# Mutations in a minibinder against a bacterial VRR-NUC domain-containing protein

The target is a bacterial VRR-NUC domain-containing protein.

Target sequence: MTQEAFFHDWLVSHLQVRLARDYKEIKANIGEDRKHEFNKHYPDLILANQGMVLAIMEVETEESTTAEQAGRWKELAGLGAKLILMVPNHTRPKVMDLVLQAGLAGKVGVGSYEITIKM

Starting binder sequence: NRETIISVRLDLENYRIELEFVFYEKDGKLYLRIIETIEDKNGNVTRRVLKEAFLGDAEEFDLSDMLKAAPKANAVQ

Predicted complex (target, then binder):
């Protein structure tokens, strides 16, 4: 497991816990076990209330914020639930450019994260 | 008594959430405190402890492996 994959999965698991305030039914696809399908895809998080999927969330890393990955965002945005991207804070300008190029402006939510370690 | 803090800041459309995972040692034992800070769009800030947990004897826990997996974390001294 790469360092980046470990942080991705760690962040997905903690988002699952934190988002429970807004969504009562949350499913997470962590690691290589793709347990939870939404419309033939396996988003990092499937966010639902009362049996209805309201949003799906993808956690990106610096390495995955690419034009190729934006193709995946376009597919995910078309599945009938709101797509929310969680990206490293310093990549927000690049992500906004990729979102625009994919025709997704105004159609996806973009949140960001920053990880700080104090020792 | 050392502390290691992993902070995750989440910026969402209507509010900002900061999660602090505080790993601290006290009397040879390792603990975790999770602190949530929420700032809404009006600038109102709430801060609360979401969880406190005992993780075990400090000598049996190795944070260094977890820290090696933090490729873009900013170290603050």

All structures and outcomes described here are computational predictions, and none has been measured experimentally.

## 1. Position 19

The first mutant has asparagine in place of Leu19, a residue on the binder's second strand that rests against target Arg18. It outperforms the starting design in silico by a large margin and becomes the baseline.

Asn19 lies against target His14 and hydrogen-bonds to it. The binder also shifts: its Val8 reaches target His14 and Ile115, and its Ile6 reaches target Ile117, while its Leu10 and Leu67 give up some hydrophobic contacts. A polar side chain probably suits this spot beside histidine and arginine better than leucine, although the repositioning may matter as much as the new bond.

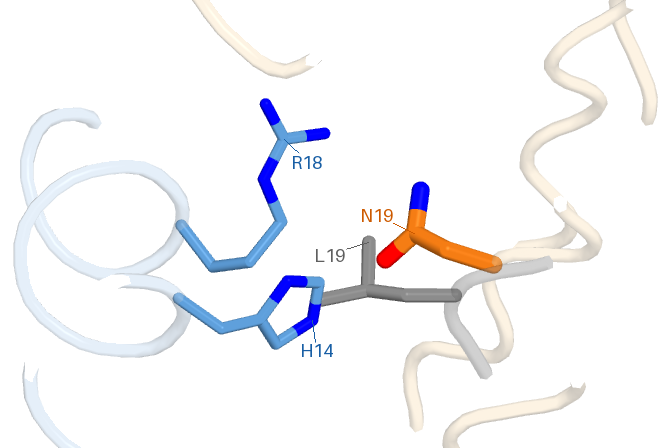
Asparagine in place of binder Leu19, near target His14 and Arg18, with the old side chain in gray, the new one in orange and target residues in blue. In every panel, a dashed line is a polar contact in that particular model; the description keeps to bonds found in a majority of the models.

## 2. Positions 7 and 70

This mutant carries glutamate in place of Ser7 and lysine in place of Ala70. Ser7, on the binder's first strand, pairs through its backbone with target Thr116, and Ala70, on the binder's helix, sits against target Trp10. The mutant scores below the baseline and is dropped.

Glu7 keeps the backbone bond and adds a salt bridge to target Lys118. Lys70, however, leaves the tryptophan and only grazes target Gln3 and Glu4. The binder shifts, and its Ile6 and Leu63 lose target Ile117. A long, charged residue may fit poorly where alanine met the ring, but the two effects cannot be separated.

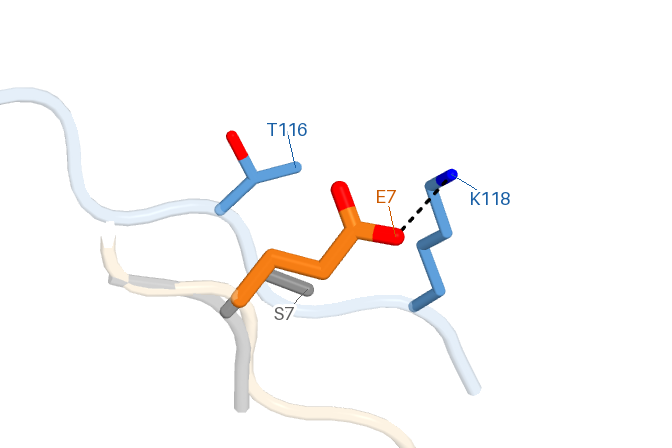
Glutamate in place of binder Ser7, with target Thr116 and Lys118.

## 3. Positions 19 and 21

The binder's second strand receives arginine in place of Asn19 and tyrosine in place of Phe21. Both original residues touch target His14, Asn19 with a hydrogen bond, and Phe21 also contacts target Trp10. The pair is predicted to be neutral, so the baseline stands.

Arg19 still lies on the histidine but brings positive charge near target Arg18. Tyr21 loses the tryptophan and takes over hydrogen bonding to the histidine. These gains and losses may roughly cancel.

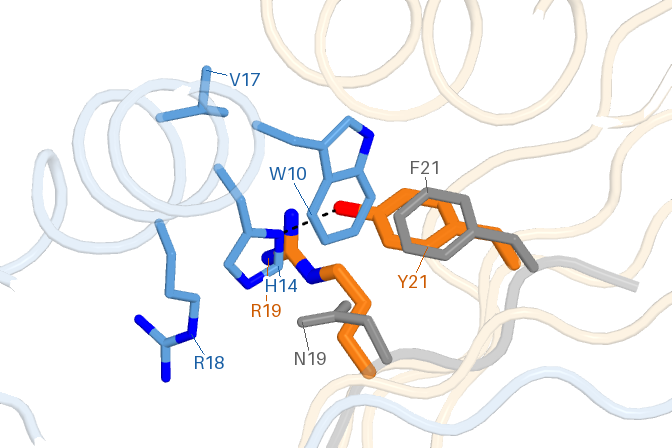
Arginine in place of binder Asn19 and tyrosine in place of Phe21, with target Trp10, His14, Val17 and Arg18.

## 4. Position 7

Here the binder has proline in place of Ser7, whose backbone hydrogen-bonds to target Thr116. The result is a large predicted loss, and the mutation is discarded.

The mutant cannot be placed reliably on the target, so no new contacts can be described. Proline lacks an amide hydrogen and restricts the backbone, which probably disrupts the pairing between the binder and target strands.

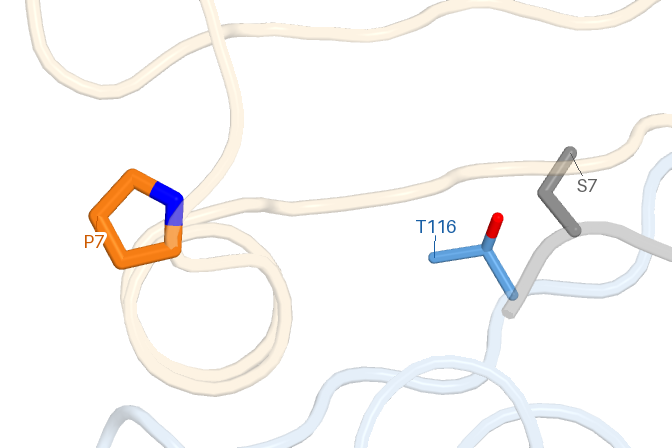
Proline in place of binder Ser7, overlaid on the earlier design's pose beside target Thr116.

## 5. Positions 11 and 19

The mutations are valine in place of Asp11 and threonine in place of Asn19. Binder Asp11, on the first strand, bonds to target Ser112 through both backbone and side chain, while binder Asn19 bonds to target His14. Predicted affinity is essentially unchanged, and neither mutation is kept.

Val11 retains only the backbone bond, and Thr19 touches the histidine without bonding to it. Binder Leu10 gains target Tyr113, and binder Leu63 loses target Met119. Neither side-chain hydrogen bond appears indispensable, though one mutation could be offsetting the other.

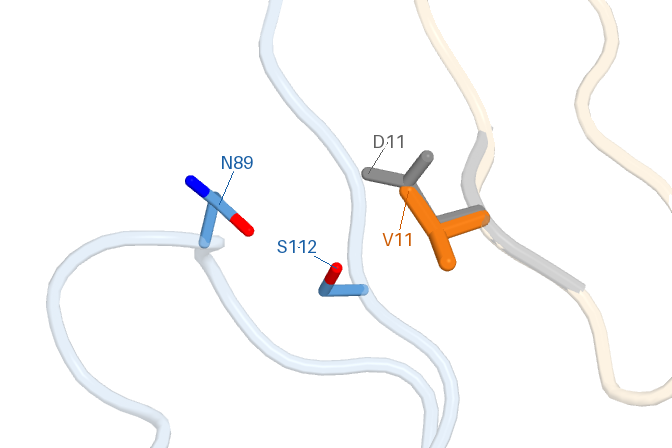
Valine in place of binder Asp11, with target Asn89 and Ser112.

## 6. Position 13

This mutant has proline in place of Glu13, a binder loop residue that forms a salt bridge with target Lys82. It scores level with the baseline and is not adopted.

Pro13 only brushes target Val110, and the salt bridge disappears along with a few contacts elsewhere. That charge pair seems to contribute little. A loop also plausibly accommodates proline more easily than a paired strand does.

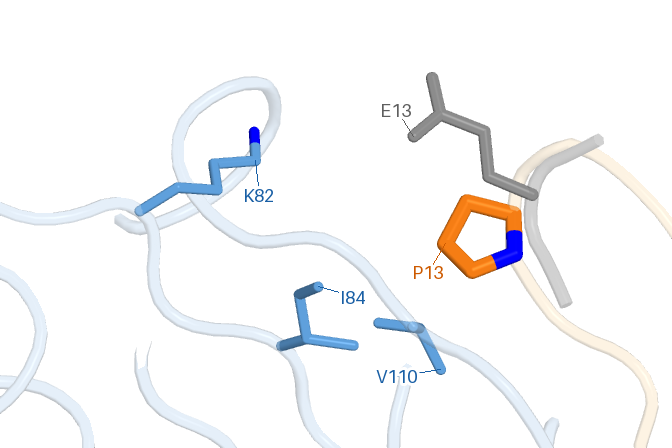
Proline in place of binder Glu13, with target Lys82, Ile84 and Val110.

## 7. Positions 11 and 71

Valine in place of Asp11 is now combined with alanine in place of Pro71. Binder Asp11 hydrogen-bonds to target Ser112, and Pro71, in the binder's helix, rests on target Trp10. The combination is predicted to be beneficial, and both mutations enter the baseline.

Val11 preserves the backbone bond, and binder Leu10 again picks up target Tyr113. Ala71 makes only marginal contact with the tryptophan, so the contacts do not readily explain the result. Valine generally favors strands and alanine favors helices, which may steady the binder. Neither mutation is tested alone, so the credit is shared.

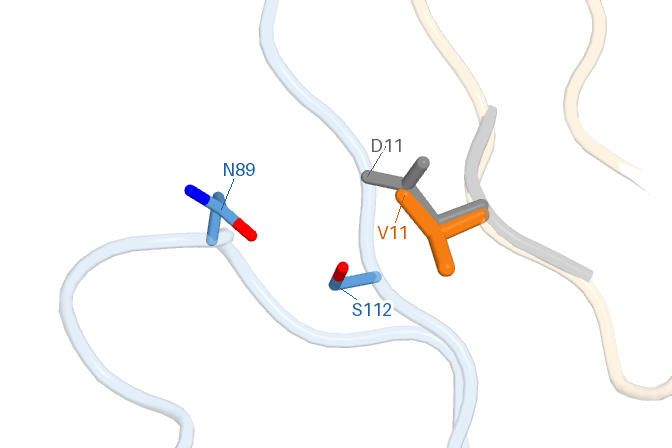
Valine in place of binder Asp11, beside target Asn89 and Ser112.

## 8. Position 74

The binder's helix receives serine in place of Asn74, which in the baseline hydrogen-bonds to target His14 and Arg18. In silico the mutant performs about as well as the baseline, which is retained.

The shorter Ser74 makes neither bond and barely reaches target Val17 and Arg18. The asparagine's bonds may be worth little because these polar groups can bond to water instead.

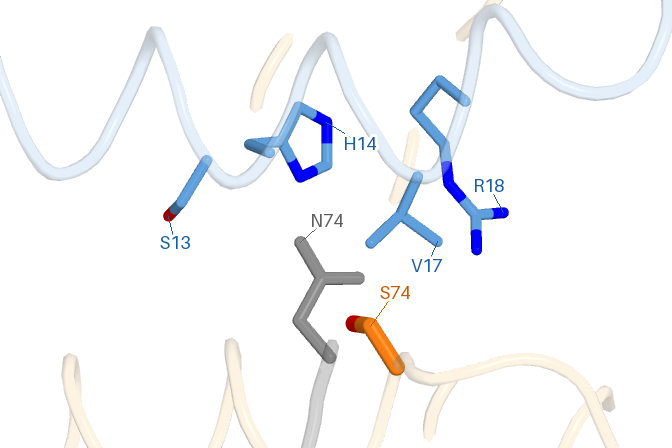
Serine in place of binder Asn74, with target Ser13, His14, Val17 and Arg18.

## 9. Position 9

This mutant has threonine in place of Arg9, a first-strand binder residue that engages target Glu114 through a backbone bond and a salt bridge. The mutation is predicted to be neutral and is left out.

Thr9 keeps the backbone bond without the salt bridge, and binder Leu10 loses target Tyr113. Strand pairing appears to matter more here than charge.

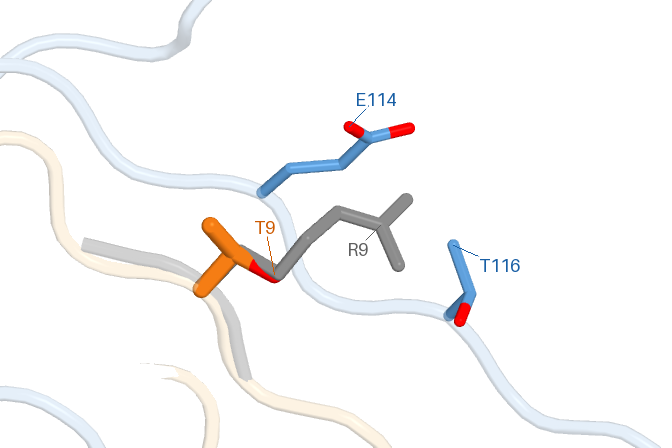
Threonine in place of binder Arg9, with target Glu114 and Thr116.

## 10. Positions 5 and 10

The binder's first strand takes leucine in place of Ile5 and phenylalanine in place of Leu10. Ile5 pairs with the backbone of target Lys118, and Leu10 contacts target Leu15 and Tyr113. Predicted affinity is lower, so the baseline is unchanged.

Leu5 keeps the pairing and also leans on the lysine. Phe10 extends its contacts to target Leu11, His14 and Met86, but binder Val8 loses target His14 and binder Tyr15 loses target Arg21. The ring may be too bulky to fit without displacing its neighbors, though Leu5 could also contribute.

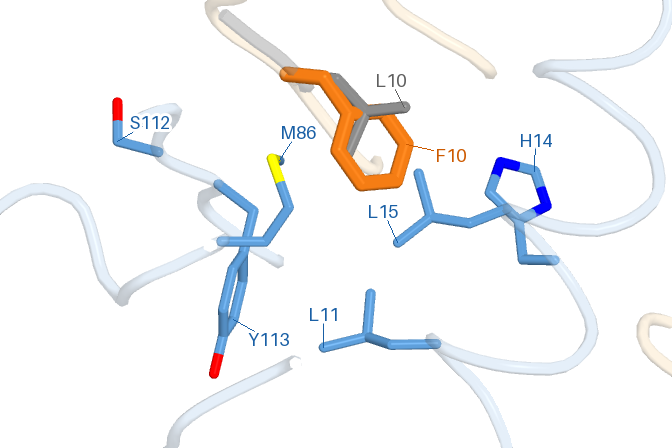
Phenylalanine in place of binder Leu10, with target Leu11, His14, Leu15, Met86, Ser112 and Tyr113.

## 11. Positions 10 and 63

This mutant combines tyrosine in place of Leu10 with phenylalanine in place of Leu63. Binder Leu10 touches target Leu15 and Tyr113, while Leu63, on the binder's helix, touches target Ile117. The mutant underperforms the baseline in silico and is set aside.

Tyr10 fills the same site as phenylalanine did and adds a hydrogen bond to target His14. Phe63 extends to target Met119. Meanwhile, binder Val8 and Phe21 lose the histidine, and binder Ile6 loses target Ile117. The larger side chains again seem to gain contacts at their neighbors' expense.

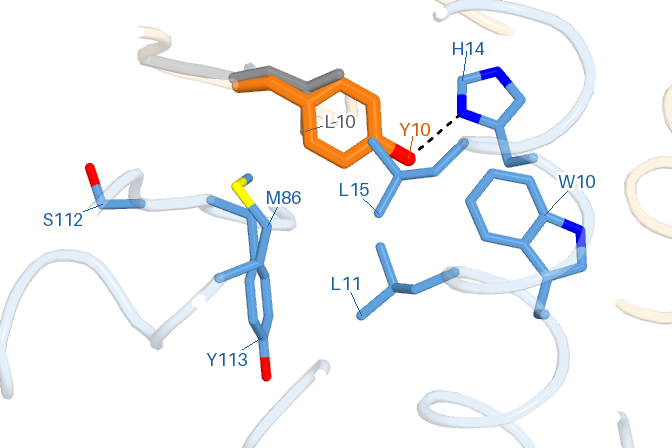
Tyrosine in place of binder Leu10, with target Trp10, Leu11, His14, Leu15, Met86, Ser112 and Tyr113.

## 12. Positions 8 and 74

The mutations are isoleucine in place of Val8 and serine in place of Asn74. Val8, on the binder's first strand, contacts target Trp10, His14 and Ile115, and binder Asn74 bonds to target His14 and Arg18. The outcome is a predicted gain, and the mutant becomes the baseline.

Ile8 stays against target Trp10 and His14, and Ser74 now touches and hydrogen-bonds to both. Binder Ile6 gains the tryptophan and binder Ala71 gains target Phe6, while a few other contacts lapse. Serine alone was neutral in mutant 8, so the benefit probably comes from isoleucine or from the two together. Its extra carbon may fill the space beside the rings more snugly.

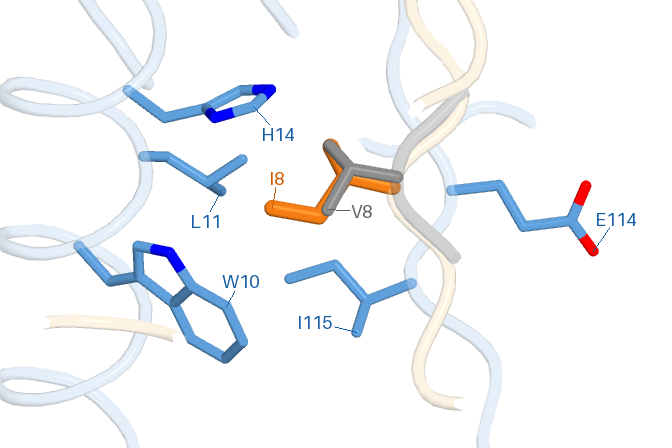
Isoleucine in place of binder Val8, with target Trp10, Leu11, His14, Glu114 and Ile115.

## 13. Positions 9 and 38

This mutant has glutamate in place of Arg9 and valine in place of Ile38. Binder Arg9 forms a backbone bond and a salt bridge with target Glu114, and Ile38, on the binder's third strand, scarcely touches target Arg21. Predicted affinity stays about the same, and the baseline holds.

Glu9 keeps the backbone bond despite sitting near a like charge, and Val38 remains peripheral. Tolerance of this charge reversal supports the inference that position 9 works mainly through its backbone.

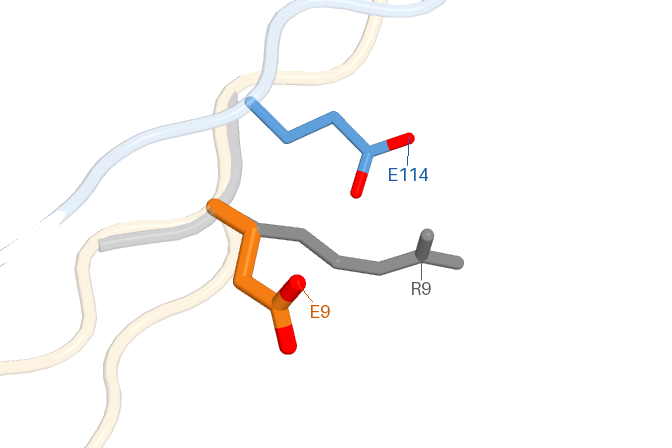
Glutamate in place of binder Arg9, with target Glu114.

## 14. Positions 10 and 74

Tyrosine in place of Leu10 is paired here with aspartate in place of Ser74. Binder Leu10 now contacts target Leu15 and Arg18, and binder Ser74 touches and bonds to target Trp10 and His14. The pair is predicted to be deleterious and is not carried forward.

Tyr10 contacts target His14, Leu15, Met86 and Tyr113. Asp74 keeps the hydrogen bonds and adds a salt bridge to target Arg18, but it no longer packs against the tryptophan, and neither does binder Leu67. Binder Ile6 also loses target Ile117. Crowding at position 10 is again plausible, although the aspartate may carry its own cost.

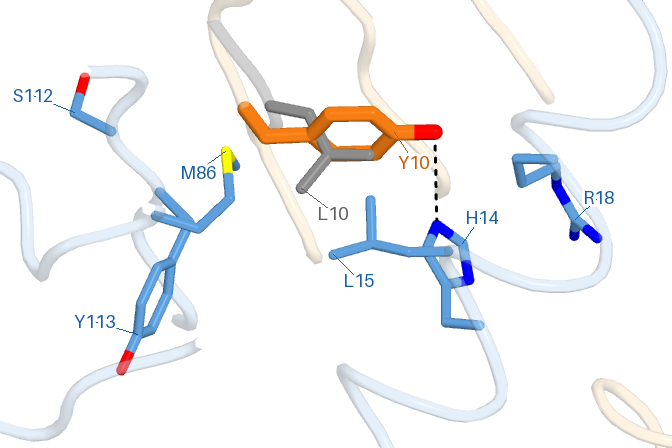
Tyrosine in place of binder Leu10, with target His14, Leu15, Arg18, Met86, Ser112 and Tyr113.

## 15. Positions 21 and 67

The binder receives tryptophan in place of Phe21 and glutamine in place of Leu67. Phe21 rests on target Trp10, and Leu67, on the helix, lies against target Phe6, Phe7 and Trp10. The mutant scores far below the baseline and is discarded.

Binder Trp21 touches target His14 instead of the tryptophan, and binder Ser74 loses its bond to that histidine. Gln67 leaves the aromatic cluster and only skims target Ile117. Losing hydrophobic cover over these rings is the likely cause, and both mutations take part in that loss.

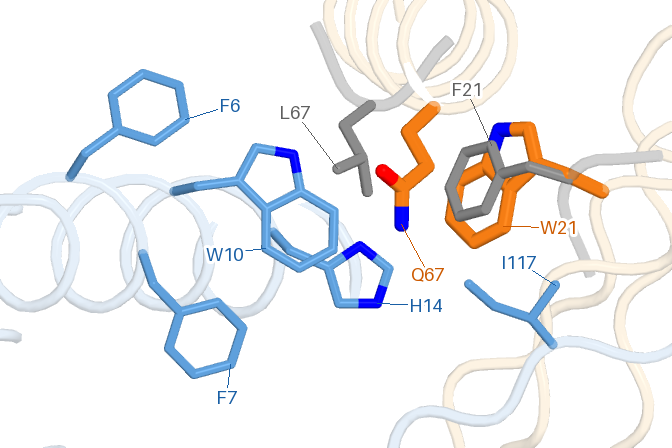
Glutamine in place of binder Leu67 and tryptophan in place of Phe21, with target Phe6, Phe7, Trp10, His14 and Ile117.

## 16. Positions 12 and 74

This mutant carries isoleucine in place of Leu12 and valine in place of Ser74. Leu12, in a binder loop, contacts target Leu19 and Met86, and binder Ser74 bonds to target Trp10 and His14. Predicted affinity is lower, and the baseline is kept.

Ile12 retains only the methionine contact. Val74 still touches the histidine but loses the tryptophan and cannot form side-chain hydrogen bonds. Either the altered shape at position 12 or the missing polar group at position 74 could account for the loss.

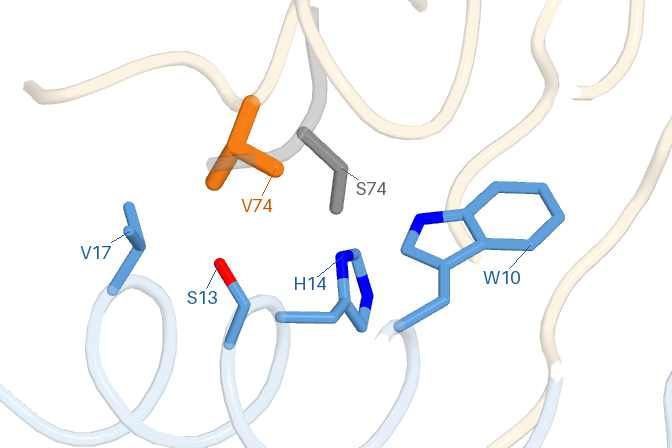
Valine in place of binder Ser74, with target Trp10, Ser13, His14 and Val17.

## The best design

Mutant 12 is the best design overall and far outperforms the starting binder in silico, with a confidently predicted interface. It carries isoleucine in place of Val8, valine in place of Asp11, asparagine in place of Leu19, alanine in place of Pro71 and serine in place of Asn74.

Final binder sequence: NRETIISIRLVLENYRIENEFVFYEKDGKLYLRIIETIEDKNGNVTRRVLKEAFLGDAEEFDLSDMLKAAAKASAVQ

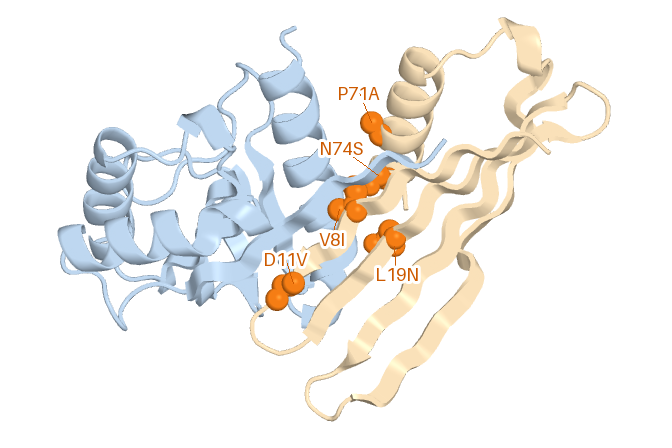
The final complex, with the target in pale blue, the binder in pale orange and side chains that differ from the start as orange spheres.

## What this target wants from a binder

The predictions favor a binder strand whose positions 5, 7, 9 and 11 pair with the backbone of target Lys118, Thr116, Glu114 and Ser112. Side chains can vary at positions 9 and 11, but proline at position 7 should be avoided.

They also favor hydrophobic cover over target Phe6, Phe7 and Trp10, supplied by binder Ile6, Ile8, Phe21 and Leu67, with small alanines at positions 70 and 71. Binder Leu63 covers target Ile117 and Met119, and binder Leu10 and Leu12 meet target Leu15, Leu19 and Met86. Mutants with an aromatic ring at position 10, lysine at 70, or glutamine at 67 with tryptophan at 21 all score lower, though each of these mutations is tested only in combination.

Beside target His14, the predictions favor polar residues: asparagine rather than leucine at binder position 19 and, more tentatively, a small uncharged one such as serine at position 74. Salt bridges to target Lys82 and Glu114 appear dispensable, and new charge pairs or bulkier side chains bring no predicted gain when the surrounding packing suffers.